The target is an MD-2-related lipid-recognition domain-containing protein from mosquitoes (Culicidae), or possibly one domain of it. The site is a largely nonpolar patch formed by two loops and the start of a strand.

Target sequence: MYKFLLIAALVPAILAQTPVRQCPNGAGLPESVDINGCTTSPCPIQNGAPIQAVARGITSPVATNGMTSYIVIRLAGLQIPFPMPDGLEDACAVGTAPGTCPVSAGQTFDYTLDHEGQALALTGVTVQVEVGLRADDNSVIGCLLFDAQIVG

The starting design is a 68-residue helical minibinder: QSEEERRELAKEEAEFLKKYFRRKIEENKKDSKLAKSYKALLRLVEIKAKEDADFIIEFSKNMKKDLQ

Predicted starting complex, target first:
């Protein structure tokens, strides 16, 4: 008797949960964050390699026509210059679903940052990495902070 | 601001940064993790001072802002 076909089970993908904390500016955290699949702190990041940060469930406290993404890297509390490639900072054009902008107050959306990487000459140390979104009025509408250990 | 003026400013700022980090290394010699961080920052300034005036100028500006 062979009435039952094997049905391939759809196993839902378990989203990685990268350990993140609220930024000093007090802006809201995303509901979940996945940085290169990392589940530990510090998160090991290959020096100069591409980095993908996926932030889900960002809720904007303000209405805004535009959003600007930014990265701040700190070591010993000091900000290290880290370039944002031209155009990557426009989060309405890159990293959000079409039609996310203009953003309404209270709107929830997802954001993905794909950075091609920048060598920092800091192998072996742990840096503090801030990733955030600014509204047109320069208020921060979402922000995450995590520890990255620079490897390789 | 000419490119030459930016290079001369970067040289001055790099010497300020190196002096600051050398002092921080000495002040924190008993905290190996923090001393390691300041040593990494000193090395970064030494490398960037040779090749990237804009990095040095921006780093110095950031540091002065962060220390306020």
């Amino acid at each position: 008797m062979y009435k039952f076909l094997l049905i391939a089970a759809l196993v839902p993908a378990i989203l990685a949960q990268t350990p993140v904390r609220q930024c000093p500016n007090g802006a809201g955290l995303p509901e979940s964050v996945d940085i290169n699949g990392c589940t530990t702190s510090p998160c090991p990041i290959q020096n100069g390699a591409p980095i993908q940060a996926v932030a889900r469930g960002i809720t904007s406290p303000v209405a805004t026509n535009g959003m600007t993404s930014y990265i701040v890297i700190r070591l010993a509390g000091l900000q290290i210059p880290f370039p944002m490639p031209d155009g990557l900072e426009d989060a309405c054009a890159v990293g959000t679903a079409p039609g996310t902008c203009p953003v309404s107050a209270g709107q929830t959306f997802d954001y993905t940052l794909d950075h091609e990487g920048q060598a920092l000459a800091l192998t072996g140390v742990t840096v503090q990495v801030e990733v955030g979104l600014r509204a047109d009025d320069n208020s921060v509408i979402g922000c995450l902070l995590f520890d990255a250990q620079i490897v390789g | 601001q000419s490119e030459e003026e930016r290079r001369e400013l970067a040289k001055e700022e790099a010497e300020f940064l190196k002096k600051y980090f050398r002092r921080k290394i000495e002040e924190n010699k008993k905290d190996s993790k923090l001393a390691k961080s300041y040593k990494a920052l000193l090395r970064l300034v030494e490398i960037k001072a040779k090749e990237d005036a804009d990095f040095i100028i921006e780093f110095s500006k950031n540091m002065k802002k962060d220390l306020q």

One target loop runs from L75 to P81, and the other includes A121 to T123 and leads into the strand at V125. Any residue numbered above 68 is therefore the target's, and the lower numbers here are all the binder's. Each mutant is built on and compared with the best design so far, which I call the template. All structures and outcomes come from computation, with nothing measured.

Mutant L41F is predicted to behave as a weaker binder. L41, on helix 2, rests against the target's L75 and I80. Phenylalanine keeps both and also reaches L78, so the extra contact brings no benefit. A rigid ring may fit between these branched side chains less well than leucine does.

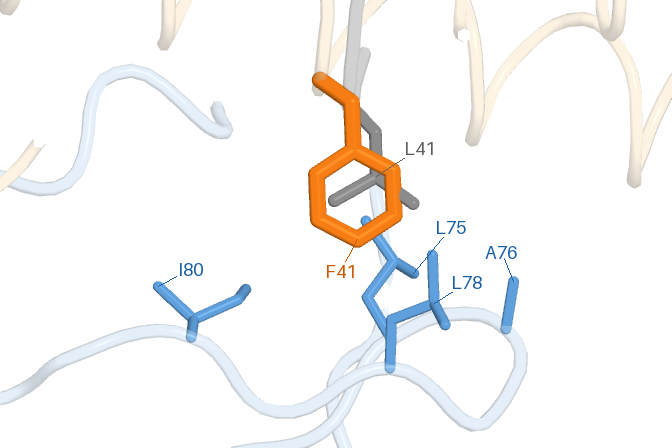
L41F beside the target's L75, A76, L78 and I80, with the old side chain gray, the new one orange and target residues blue. Each close-up shows one of several predicted models, with close polar atoms joined by dashes; the text goes by what most predictions agree on, which may be fewer bonds.

For L34F/S37L/F55M, the predicted change in binding is a large decrease. In the template, L34 grazes A76, S37 touches L75, and F55 on helix 3 covers I80 and P81. The mutant has no reliable docked arrangement to inspect. Crowding on helix 2 and loss of the ring at 55 are both plausible causes, and they cannot be separated.

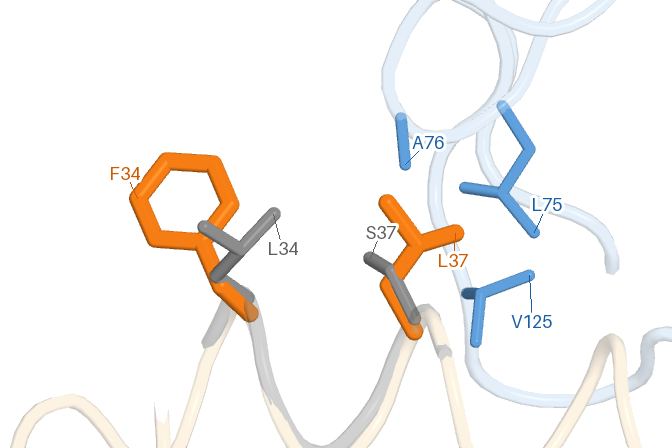
S37L and L34F laid onto the template's pose, near the target's L75, A76 and V125.

E58L is expected to leave the binder far less able to bind. E58 lies against the target's P81, and although leucine looks like a natural partner for proline, the complex can no longer be placed with confidence. Perhaps this spot needs a side chain that touches the ring with its carbons while keeping a charged tip in water.

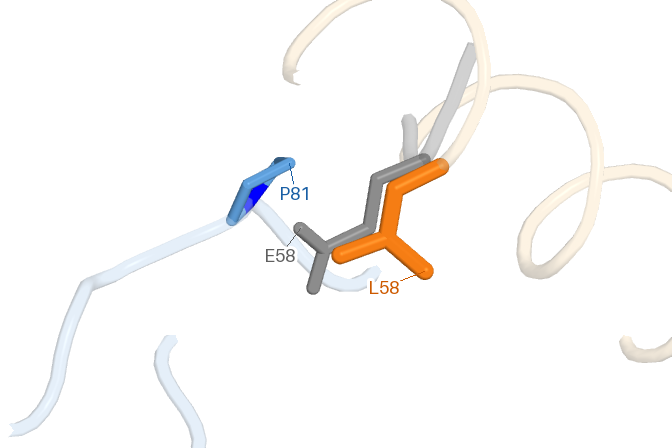
E58L laid onto the template's pose, next to the target's P81.

S37D is modelled as an improved binder and becomes the template. Aspartate touches L75 just as serine does, while the binder's K36 loses its contact with V125. The contacts don't explain the gain. A negative charge might suit the early part of this lysine-rich helix, but that is a guess.

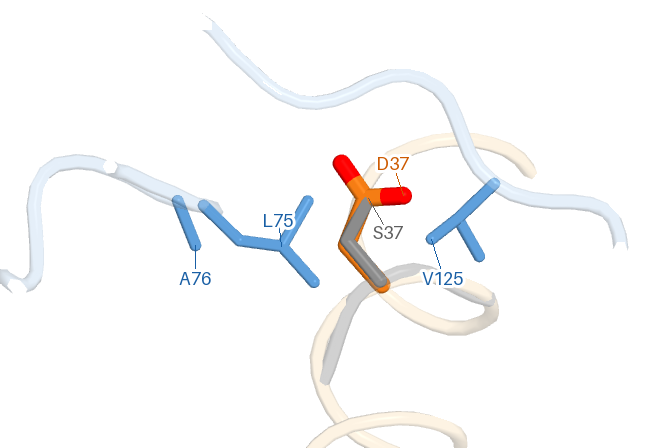
S37D with the target's L75, A76 and V125.

Predicted binding is essentially unchanged for K19E/K30N/A35K, so the template stays. These positions lie in helix 1, a loop and helix 2, and none holds a steady contact with the target before or after. K36 regains its contact with V125, to no apparent benefit.

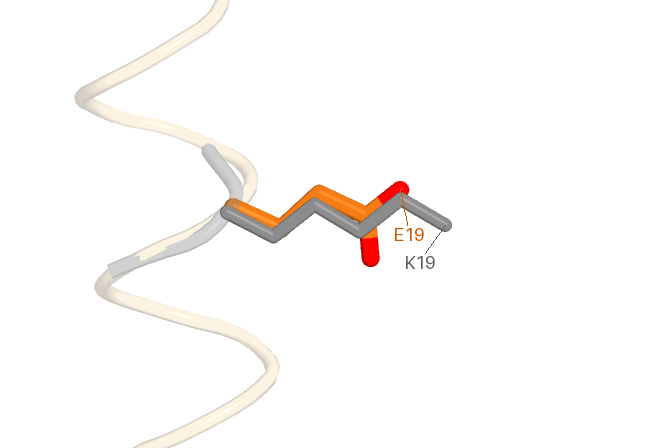
K19E, with no target residue close enough to draw.

A53P is expected to leave the binder about as able to bind, and is not kept. Neither residue at this helix 3 position makes lasting contact with the target. Proline usually disrupts a helix, so I wouldn't take this as evidence that the fold is unharmed.

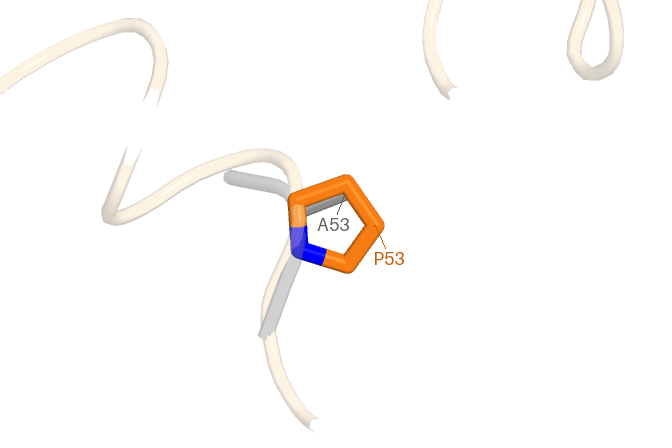
A53P, with no target residue near enough to show.

D37P/K48R/F59L behaves in the prediction as a compromised binder. Proline still touches L75, and arginine gives up the marginal contact K48 has with Q118 and A119. Leucine at 59 keeps I80 and P81 but trades Q79 for L78. The binder's L41 also shifts from I80 to L78, and N62 gains a hydrogen bond to the Q79 backbone. The packing around this loop is rearranged, but no single change can be blamed.

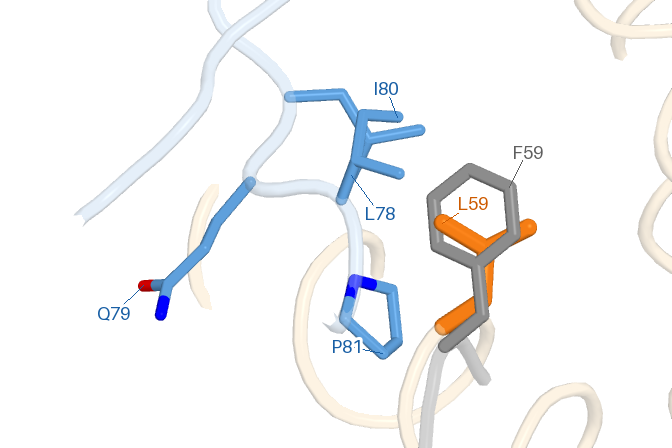
F59L against the target's L78, Q79, I80 and P81.

With A40L/K48L/E58Y, computed binding drops sharply. Locally things look reasonable: L40 settles on L122 and V125, which alanine only brushes, L48 meets A121, and Y58 stays on P81. Elsewhere, K36 loses its hydrogen bond to the G124 backbone, F59 leaves I80, and N62 leaves Q79. The added bulk may lift the binder off its existing contacts, though losing E58 could matter in itself.

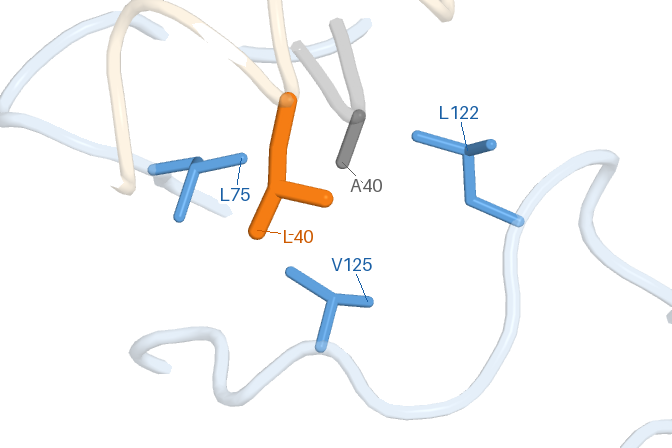
A40L with the target's L75, L122 and V125.

L34W/K36W/D66Q is predicted to make the binder much less able to bind. It puts large rings where L34 skims A76 and K36 hydrogen-bonds to the G124 backbone, and it replaces the aspartate that bonds to the Q79 backbone. No trustworthy complex emerges. The tryptophans may be too bulky, but they are not tested alone.

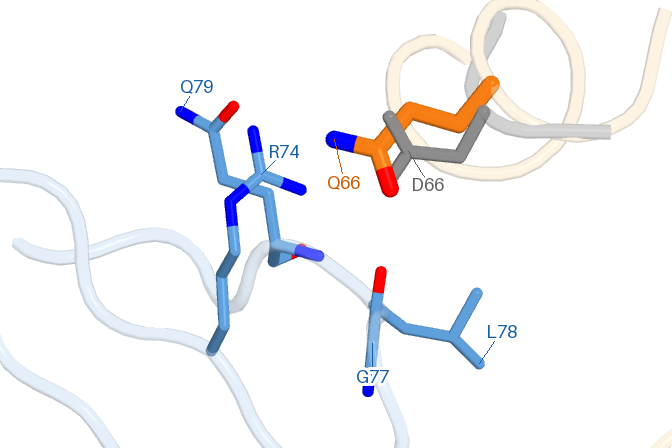
D66Q laid onto the template's pose, near the target's R74, G77, L78 and Q79.

F59A is modelled as a severely weakened binder. The phenylalanine spans the target's Q79, I80 and P81, whereas alanine reaches only P81. Since this is a lone change, it is good evidence that the predicted interface depends on a large side chain here, probably to bury that stretch of loop.

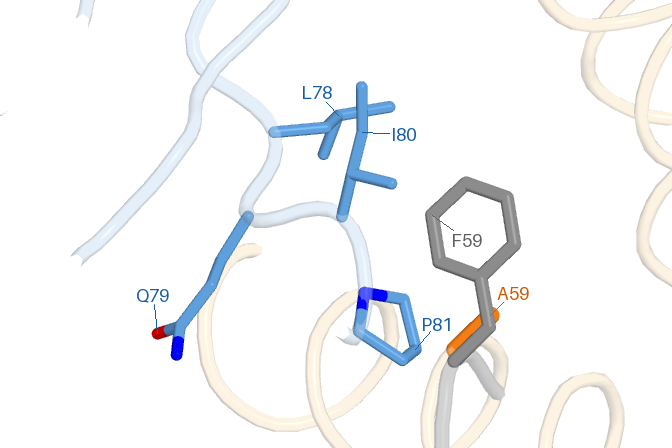
F59A with the target's L78, Q79, I80 and P81.

The predicted effect of Y38V/L41S/F55M is a large loss of binding. Y38 normally covers A76, L41 meets L75 and I80, and F55 meets I80 and P81. With all of them smaller or more flexible, and position 41 now polar, the binder finds no dependable placement. Too much nonpolar cover is probably removed at once.

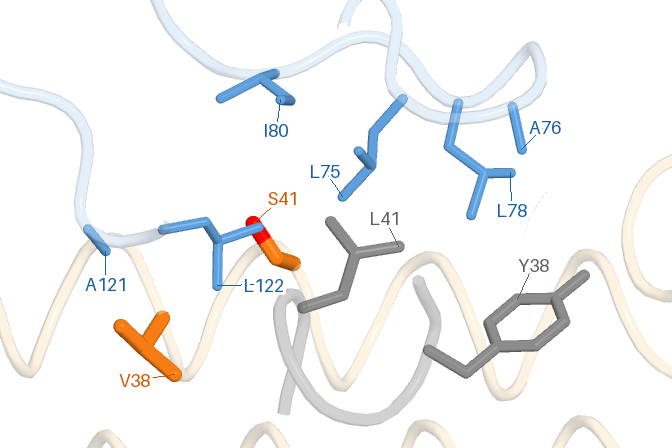
L41S and Y38V with the target's L75, A76, L78, I80, A121 and L122.

L17M/K36S/K65E is expected to leave the binder better able to bind, and all three changes are carried forward as the new template. None of the new side chains touches the target steadily, and serine even gives up the K36 hydrogen bond to G124. However, the binder's L44 now reaches I80 and A121 as well as L122, and N62 bonds to the Q79 backbone. This suggests an indirect improvement in seating, which can't be credited to any one change.

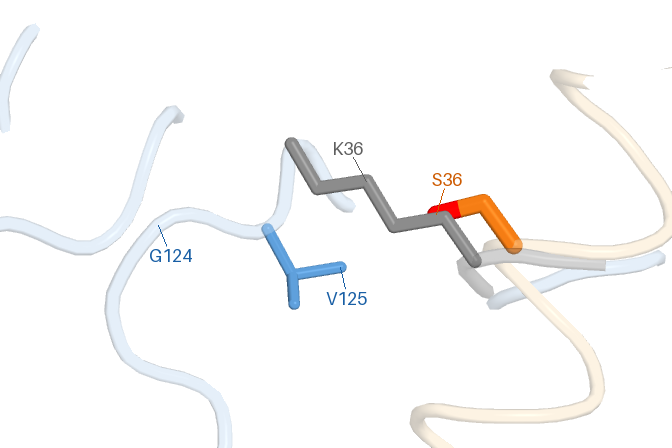
K36S near the target's G124 and V125.

L44A comes out as a poorer binder in the prediction. L44 bridges the two target loops, and alanine keeps A121 and L122 but falls short of I80. At the binder's C-terminal end, D66 and L67 also come off L78, and D66 loses its bond to the Q79 side chain. Leucine's reach seems to help seat the whole interface.

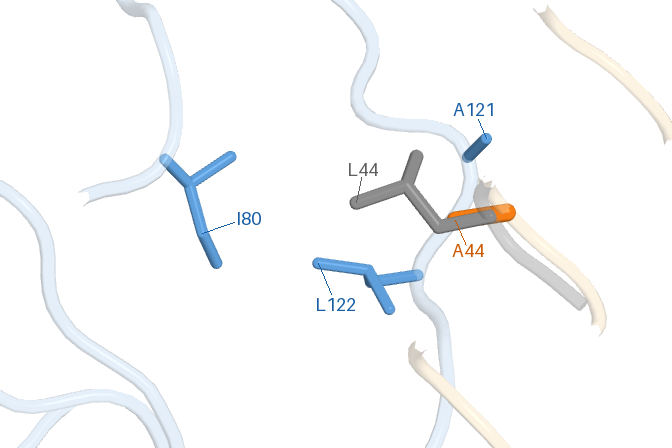
L44A with the target's I80, A121 and L122.

For R43K, there is no appreciable change in predicted binding, and the template stands. Arginine only grazes T123 and V125 from helix 2, and lysine keeps the charge without any steady contact. That fringe interaction appears to contribute little.

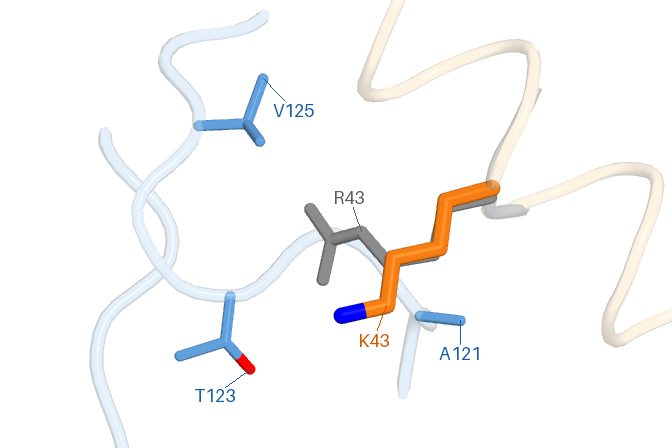
R43K near the target's A121, T123 and V125.

Y38F is expected to leave binding about where it is, so tyrosine stays. Either ring lies on the target's A76, which suggests that the hydroxyl is unimportant. The binder's L67 slips off L78 at no evident cost.

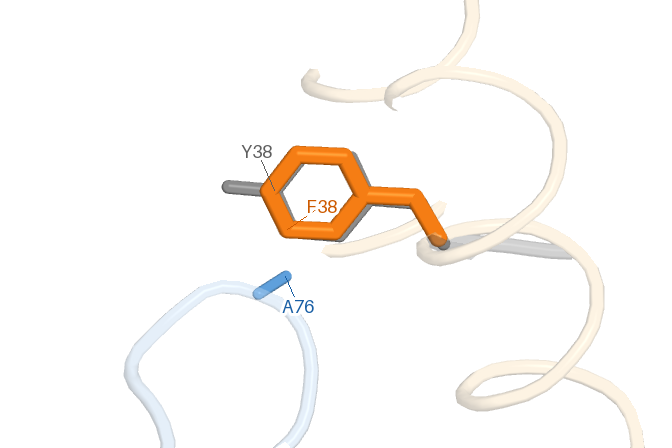
Y38F beside the target's A76.

D66A is modelled as a binder equivalent to the template and is not adopted. Aspartate leans on L78 and hydrogen-bonds to both the backbone and side chain of Q79. Alanine merely brushes L78, and L67 loses its contact there too. Hydrogen bonds at an exposed edge may be worth little because water can replace them.

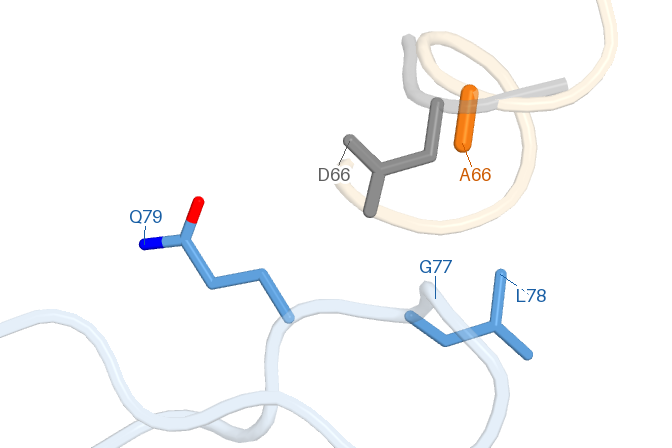
D66A with the target's G77, L78 and Q79.

I47L brings no real change in computed binding and is not kept either. Isoleucine on helix 2 sits against A121, leucine hardly reaches it, and L67 again leaves L78. These contacts look peripheral.

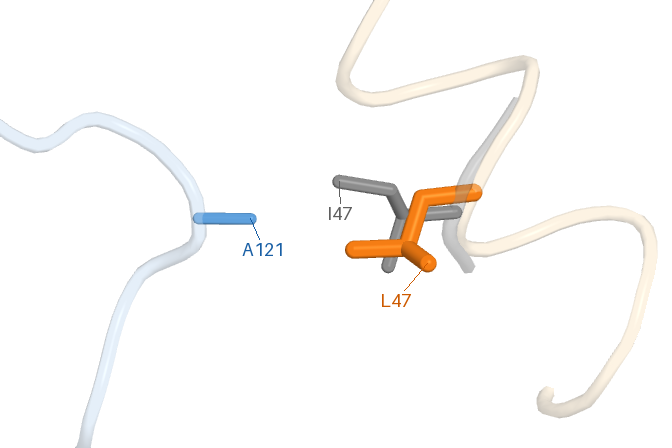
I47L next to the target's A121.

The best design overall carries L17M/K36S/S37D/K65E. It is predicted to bind far better than the start, with a confidently modelled interface.

Final sequence: QSEEERRELAKEEAEFMKKYFRRKIEENKKDSKLASDYKALLRLVEIKAKEDADFIIEFSKNMKEDLQ

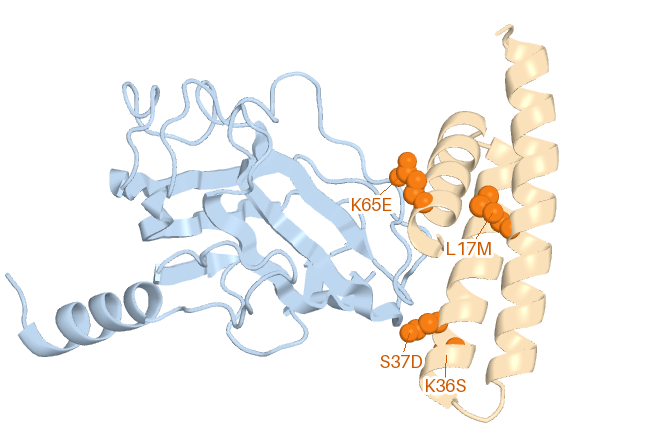
The final complex, with the target pale blue, the binder pale orange and side chains that differ from the start as orange spheres.

What the predictions favor against this target is well-fitted nonpolar cover over L75 to P81, linked to the loop at A121 and L122. On the binder, single changes support a large side chain such as phenylalanine at 59, leucine over alanine at 44, and leucine over phenylalanine at 41. Keep glutamate at 58 beside P81. Either tyrosine or phenylalanine serves at 38. F55 is worth keeping too, although it is only ever replaced alongside other residues.

Around that core, the predictions prefer aspartate to serine at 37 and favor M17, S36 and E65 as a set. They tolerate conservative changes at 43 and 47 and do not need the hydrogen bonds from 36 or 66. Avoid shrinking the central hydrophobic side chains, and be wary of adding hydrophobic bulk around the rim, since every mutant that does so is predicted to bind much worse.